Scientist: The target is a thioesterase superfamily protein from Natrialbaceae: MDEDSSGGEETSVGFTPRGSESEIVDQLNAHVREHEFLAELGFAVETIEDGRLRASVPHDEKYANPGMGGRLHGGIVVSALDSVMGFTLMAALGRTETRKVGPTVNLTTNFVSSADEALDATGEIVRIGSSTAVVDGELRGRDSDRVIATGQGVWRVYDDSER

The starting design is a minibinder of 82 residues: GPYSEEDAEEVLDIVLAFHKRLIAILEAQGADEDDLEIAKAQYNYLLKLRPIYVEALVEAESEEEADAILDDYANSTRQFRN

This is the structural model for those sequences.
């Protein structure tokens, strides 16, 4: 299997939200609506708080493995983690800095447990350095509060004058 | 290069902390003992590799080289996945 860490590129390419937290939430959700897959998933950014972003994914049986008791497909889990982490970095840079998110350096995920419920996704800035940033991500079941999956990603960070 | 020794140590410790948190999550949620054993093995392996990767990051001559080294560290635990 070719585990390409570039799955998050579609959510971050050419998109740089700016402004207040509420303006960035609106821009991220508008961006979600332009991304057919994220929109289909029902991914929605809820809040941004000082380097932490919360999002939701509603429960939908059509994204589960039919023969696996309603477990979510691994690709959906990875996509939700990648999006919440990438959006967290975009939001952090958009509130306080002129720098922009570059390409994904790597993305690591751990599948912890299954879920048959809506998900709460969180992203948290761990470090923003001079040229890279590290973000942690987590999916929890909304009703159970069980951790479904964890993620950690590394992104390149560019000054506005860089290409 | 792109990393001072302090920066290299910091970023590798962030990767280690991510794996250590996984162990805590698995313990708290009553995960299968095999899954917990794998997570512990992954963490201990990264601990063993840490000094080598600190040196490699410090010696990297470009951002591209440093990115590859960090990616290699983070993915070095693939051998423990099923």
């Amino acid at each position: 299997m070719d585990e390409d860490s570039s799955g998050g590129e579609e959510t971050s390419v050419g998109f740089t939200p700016r402004g207040s937290e509420s303006e960035i939430v609106d821009q991220l959700n508008a961006h979600v609506r332009e991304h057919e897959f994220l929109a289909e998933l029902g991914f929605a950014v809820e809040t941004i708080e000082d380097g932490r972003l919360r999002a939701s994914v509603p429960h939908d049986e059509k994204y589960a493995n039919p023969g696996m008791g309603g477990r979510l497909h691994g690709g959906i889990v990875v996509s939700a983690l990648d999006s919440v982490m990438g959006f967290t970095l975009m939001a952090a840079l958009g509130r306080t800095e002129t720098r922009k998110v570059g390409p994904t350096v790597n993305l690591t995920t751990n599948f912890v447990s299954s879920a048959d419920e809506a998900l709460d996704a969180t992203g948290e800035i761990v470090r923003i350095g001079s040229s890279t940033a590290v973000v942690d991500g987590e999916l929890r079941g909304r009703d159970s509060d069980r951790v479904i999956a964890t993620g950690q990603g590394v992104w390149r960070v560019y000054d506005d004058s860089e290409r | 290069g792109p990393y001072s020794e302090e920066d290299a140590e910091e970023v590798l410790d962030i990767v280690l902390a991510f794996h250590k948190r996984l162990i805590a999550i698995l313990e708290a949620q009553g995960a299968d003992e095999d899954d917990l054993e794998i997570a512990k093995a992954q963490y201990n392996y990264l601990l063993k590799l840490r000094p080598i990767y600190v040196e490699a990051l410090v010696e990297a001559e470009s951002e591209e080289e440093a990115d590859a080294i960090l990616d290699d560290y983070a993915n070095s635990t693939r051998q423990f996945r099923n």

Where do they meet?

Colleague: The binder lays helices 1 and 3 against a site made mostly of strands. Helix 1 runs from the target's Arg127, across Gln152, to a loop carrying Val147, while helix 3 lies near the target's Val105, Asn106 and Val154. Every structure and binding outcome here is a computer prediction, with no experimental measurement behind it.

Scientist: Is binding lost with E10R?

Colleague: Yes, predicted binding declines from that of the starting design, which remains the current lead. The binder's Glu10, in helix 1, rests against the target's Arg127 and forms a salt bridge with it. Arginine puts a positive charge beside that positive side chain, so attraction probably turns into repulsion.

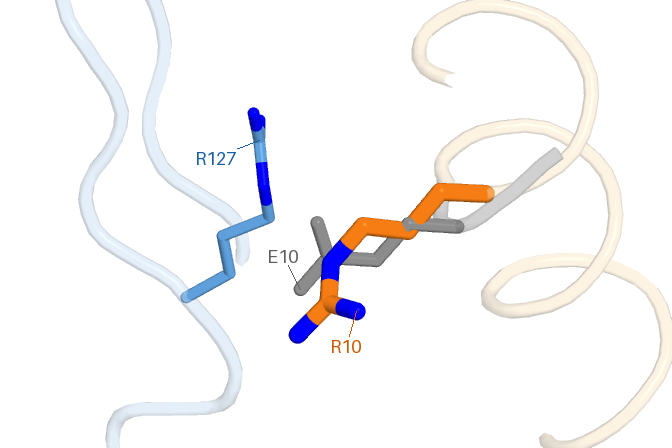
E10R beside Arg127, with the old side chain in gray, the new one in orange and the target's residues in blue. Here and below, any dashes link polar atoms that lie close in one sampled model; a bond that most other predictions lack is treated as absent in the text.

Scientist: Does F18S make a better or a worse binder?

Colleague: A worse one, by prediction. The binder's Phe18 spreads its ring from helix 1 over the target's Thr108, Asn110, Thr150, Gly151 and Gln152. Serine reaches only Gln152. Glycine has no side chain, so the sheet probably offers room there that a broad ring fills and serine cannot.

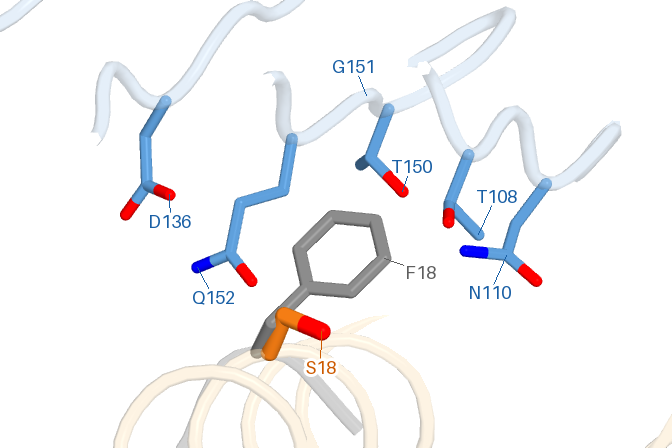
F18S with the target's Thr108, Asn110, Thr150, Gly151 and Gln152.

Scientist: What's the effect of R81H?

Colleague: Neutral, in the model. Arg81, in the binder's tail, only grazes the target's Thr109, and histidine finds no lasting partner. There seems to be little to lose here, and the current lead keeps its arginine.

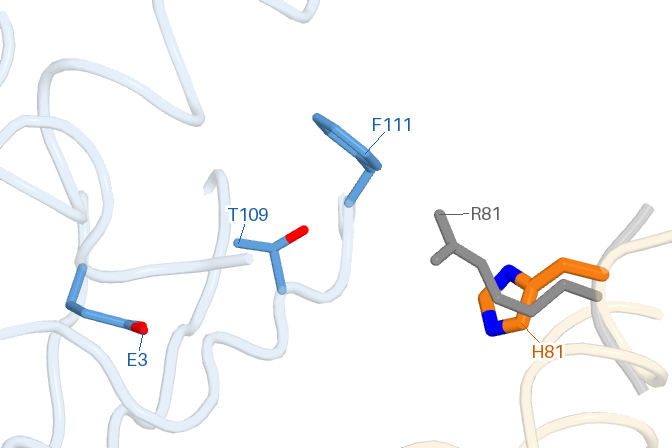
R81H with the target's Glu3, Thr109 and Phe111.

Scientist: What's the verdict on E63Q?

Colleague: Favorable: stronger predicted binding, so this design becomes the current lead. The binder's Glu63, in helix 3, forms a salt bridge with the target's Arg156. Glutamine gives that up but still lies against the arginine, and it hydrogen bonds to the target's Ser131 and Thr132. Its amide can donate hydrogen bonds as well as accept them, which may suit this polar spot better than a charge does.

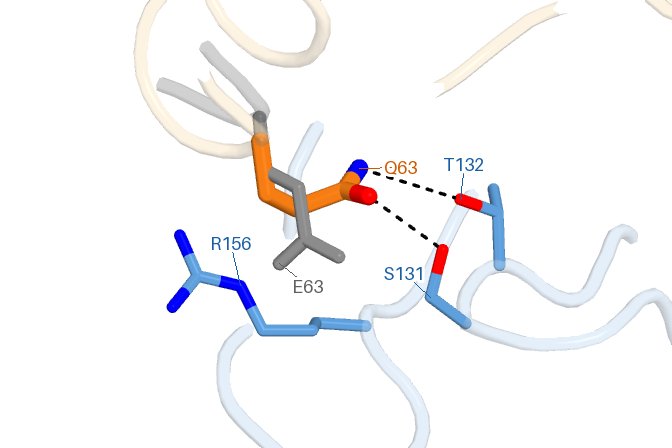
E63Q with the target's Ser131, Thr132 and Arg156.

Scientist: Does Q29G hurt or help?

Colleague: It hurts predicted binding badly. The binder's Gln29, in helix 1, nestles against the target's Arg146 and Val147 and hydrogen bonds to the Val147 backbone. Glycine keeps none of that, so the helix presumably loses its hold on this loop. Glycine's flexibility may also loosen the helix itself.

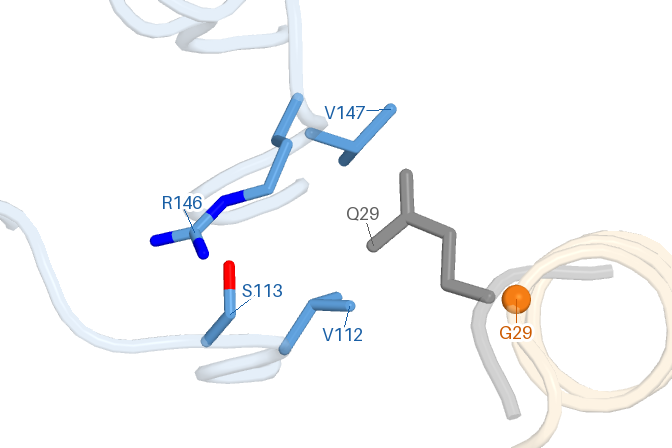
Q29G with the target's Val112, Ser113, Arg146 and Val147.

Scientist: Should the I14H design bind worse than the current lead?

Colleague: Yes, it is expected to. The binder's Ile14, in helix 1, sits against the target's Val126, Arg127 and Val134, with a backbone hydrogen bond to Gln152. Histidine keeps all of this except the contact with Val134. A flat, polar ring probably fits the two valines less well than a branched hydrocarbon does.

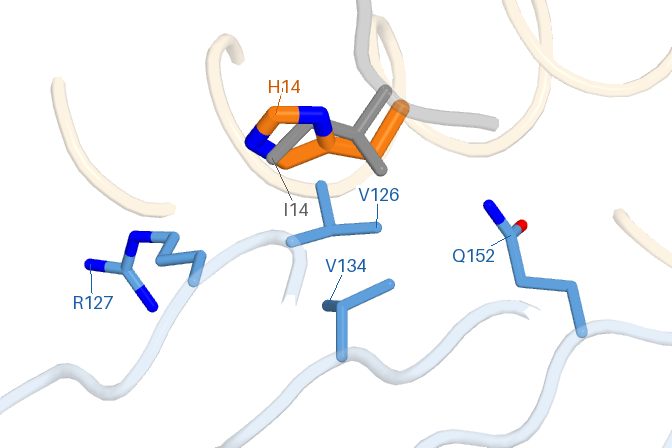
I14H with the target's Val126, Arg127, Val134 and Gln152.

Scientist: Does L22I cost any binding?

Colleague: Yes, modelled binding falls. The binder's Leu22, in helix 1, leans on the target's Asn110, and so does isoleucine, so the contacts don't explain the drop. Isoleucine branches closer to the backbone, which may suit the helix or the local fit less well.

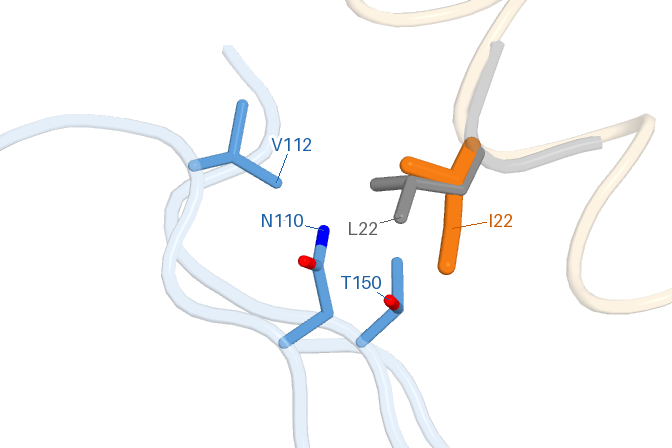
L22I with the target's Asn110, Val112 and Thr150.

Scientist: Is the binder better or worse with L70A?

Colleague: Much worse, according to the prediction. The binder's Leu70 reaches from helix 3 to the target's Val154, and alanine falls short. Elsewhere, the binder's Asp7 loses a salt bridge with the target's Arg127, Glu10 no longer rests against that arginine, and Gln63 slips off the target's Arg156. The leucine may therefore help seat both helices.

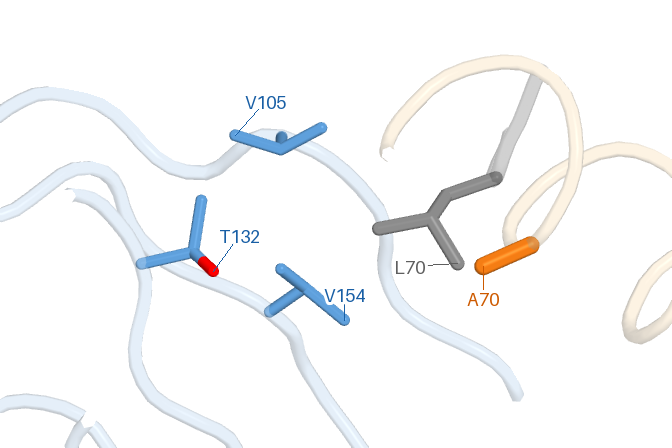
L70A with the target's Val105, Thr132 and Val154.

Scientist: What does N75D do to binding?

Colleague: Positive, as computed, and the design takes over as the current lead, with E63Q retained. The binder's Asn75, in helix 3, only brushes the target's Asn106. Aspartate hydrogen bonds to it, and the binder's Ala74 comes into contact with it too. A carboxylate is a strong acceptor for an amide's hydrogens, which plausibly draws this part of the helix in.

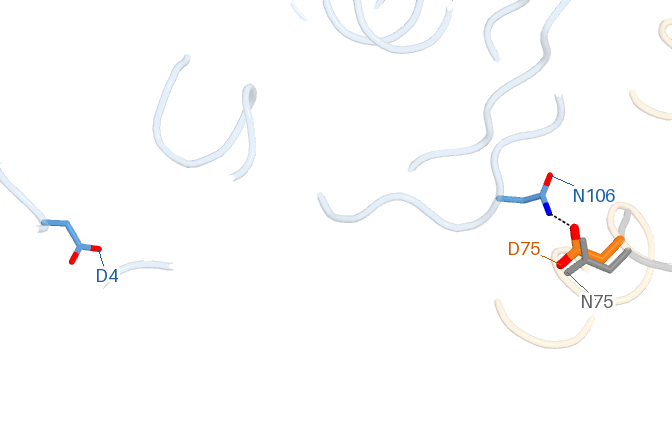
N75D with the target's Asp4 and Asn106.

Scientist: How does E10K fare?

Colleague: Unfavorably: far weaker predicted binding. The binder's Glu10 pairs with the target's Arg127, whereas lysine makes no stable contact with the target. Both positive replacements do harm, which suggests that the negative charge matters here.

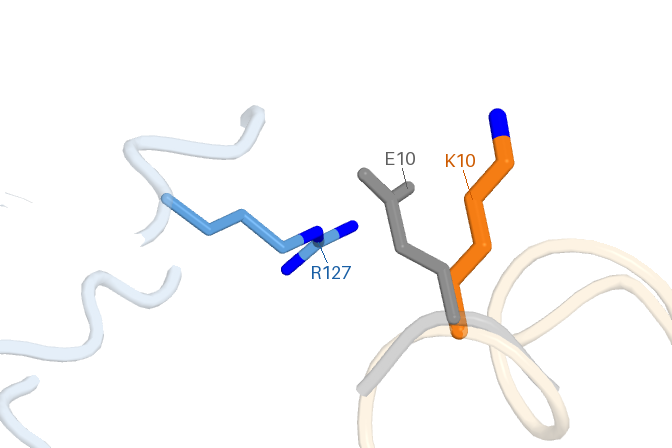
E10K beside the target's Arg127.

Scientist: Does F18A help or hurt?

Colleague: It hurts a great deal in the model. Like serine, alanine at the binder's position 18 touches only the target's Gln152, abandoning Thr108, Asn110, Thr150 and Gly151. With a polar and a nonpolar small residue both falling behind, the likely cause is the missing ring.

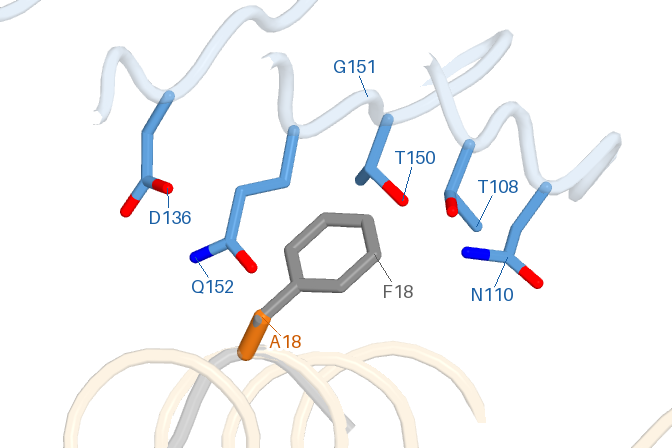
F18A with the target's Thr108, Asn110, Thr150, Gly151 and Gln152.

Scientist: Would you expect V15A to bind worse than the current lead?

Colleague: Yes, it is predicted to be far worse. The binder's Val15, in helix 1, only skims the target's Gln152, as does alanine. The losses appear on helix 3, where Ala74 parts from the target's Asn106 and Asp75 loses its hydrogen bond to it. Valine's bulk may support the binder's own fold and so keep that helix in position.

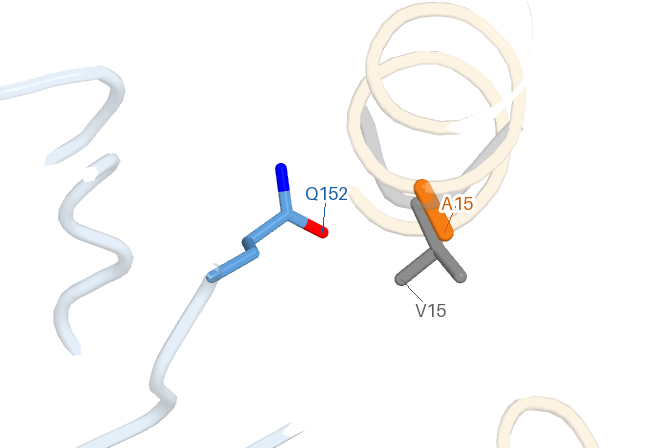
V15A near the target's Gln152.

Scientist: Is any binding lost with D71S?

Colleague: No, predicted binding improves, and D71S joins E63Q and N75D in the current lead. The binder's Asp71, in helix 3, touches the target's Val105 and hydrogen bonds to Asn106. Serine also bonds to Asn106, fits against it, and adds a hydrogen bond to the Val105 backbone. A small hydroxyl that can both donate and accept probably suits this close approach to the strand.

The surroundings shift as well. The binder's Leu70 makes a contact with the target's Val154 that the previous lead lacks, Gln63 trades its hydrogen bond to the target's Ser131 for simple contact, and Ala74 leaves Asn106.

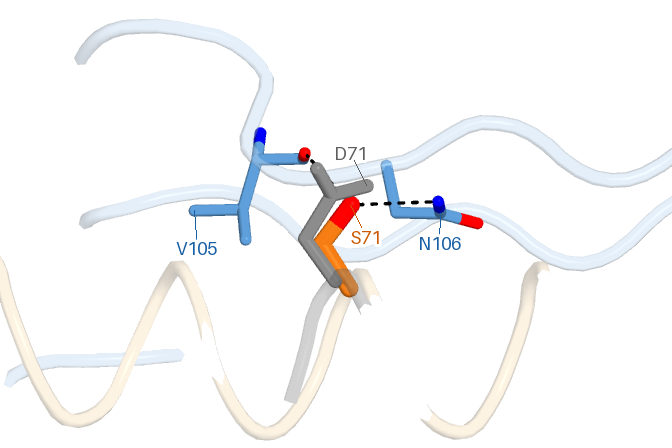
D71S with the target's Val105 and Asn106.

Scientist: Does Y3E give a better binder or a worse one?

Colleague: A far worse one, as modelled. Tyr3, in the binder's opening loop, hydrogen bonds to the target's Thr132. Glutamate loses that bond and makes only glancing contact with the target's Arg127. The binder's Gln63 recovers its bond to the target's Ser131, but apparently that is too little compensation. Tyrosine's reach and hydroxyl may tether this end of the binder.

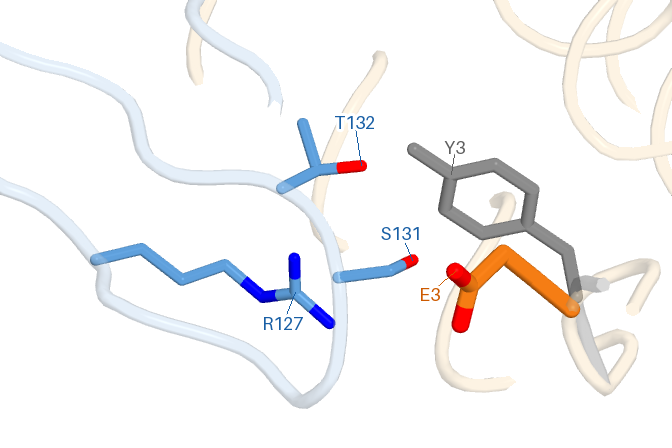
Y3E with the target's Arg127, Ser131 and Thr132.

Scientist: What's the effect of L57I?

Colleague: Negative, in the prediction. Position 57 is in the binder's helix 2, and neither leucine nor isoleucine holds a contact with the target. The binder's Phe18 even regains a contact with the target's Asn110, so the interface doesn't account for the result. The different branching might disturb the binder's fold.

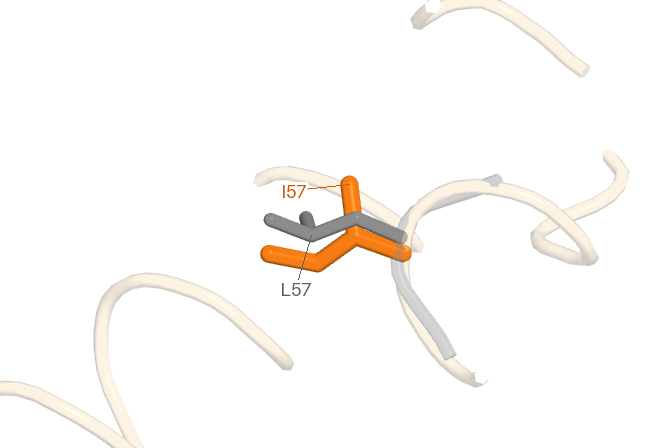
L57I, with no target residue close enough to be drawn.

Scientist: And the verdict on V15I?

Colleague: Indifferent: no real change in predicted binding, so valine stays. Like valine, isoleucine at the binder's position 15 just grazes the target's Gln152. On helix 3, Asp67 gains a close contact with the target's Arg156 while Leu70 loses its contact with Val154. Taken with V15A, this suggests the position needs hydrophobic bulk and tolerates a little extra.

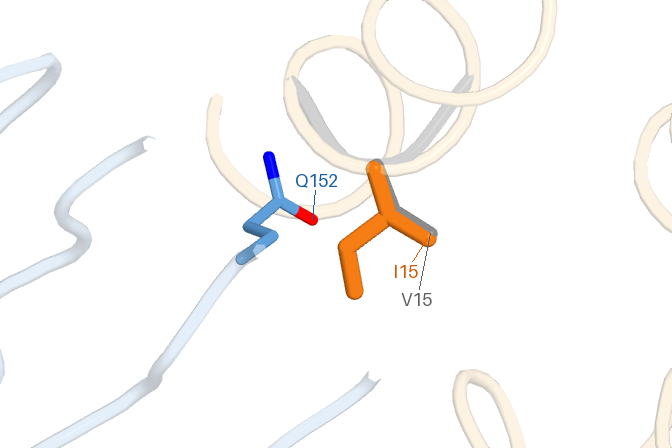
V15I near the target's Gln152.

Scientist: Does L70I hurt or help?

Colleague: It hurts computed binding. Isoleucine at the binder's position 70 still meets the target's Val154, but the binder's Asp7 loses its salt bridge with the target's Arg127, as it does with L70A. Leucine's shape, as well as its size, may matter to how the binder sits.

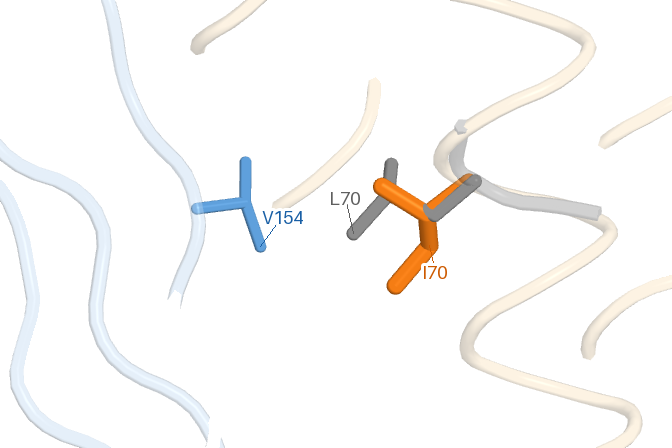
L70I beside the target's Val154.

Scientist: Should F18H bind worse than the current lead?

Colleague: Yes, that is the prediction. Histidine at the binder's position 18 keeps phenylalanine's contacts with the target's Thr150, Gly151 and Gln152 and adds a hydrogen bond to Asn110, but it loses Thr108. In keeping with serine and alanine, this suggests that broad nonpolar coverage is worth more here than an added polar bond.

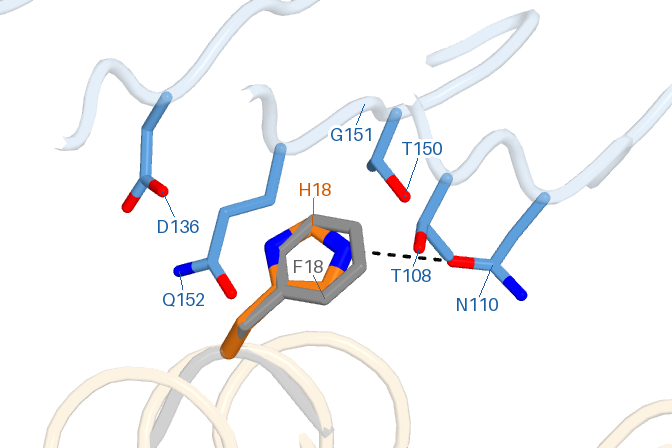
F18H with the target's Thr108, Asn110, Thr150, Gly151 and Gln152.

Scientist: Which design comes out best overall?

Colleague: The one carrying E63Q, D71S and N75D, all in helix 3. Its predicted binding is far better than the starting design's, and its interface is modelled with confidence.

Its sequence is: GPYSEEDAEEVLDIVLAFHKRLIAILEAQGADEDDLEIAKAQYNYLLKLRPIYVEALVEAESQEEADAILSDYADSTRQFRN

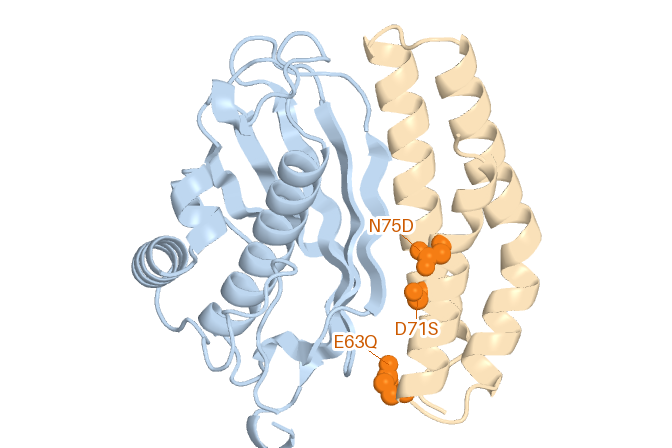
The final complex, with the target in pale blue, the binder in pale orange and the side chains that differ from the start as orange spheres.

Scientist: So what does this target want from a binder?

Colleague: On helix 1, the predictions favor an acid at position 10 facing the target's Arg127, isoleucine at 14 against its valines, phenylalanine at 18 over Gly151, leucine at 22 beside Asn110, and glutamine at 29 bonding to the Val147 backbone. Ahead of that helix, they favor tyrosine at 3 reaching the target's Thr132.

On helix 3, they favor leucine at 70 against the target's Val154, flanked by well-matched polar groups: neutral glutamine at 63 by Ser131 and Arg156, serine at 71 for the Val105 backbone and Asn106, and aspartate at 75 for Asn106. The best design also keeps salt bridges from its Asp7, Arg21 and Asp67 to the target's Arg127, Glu138 and Arg156, and rests Ile25 on Val147, though no mutation tests these positions.

The predictions argue against a positive charge at the binder's position 10, against shrinking 15, 18, 29 or 70, and against histidine at 14 or 18. They also disfavor swapping leucine for isoleucine at 22, 57 or 70, even where the side chain's own contacts look unchanged.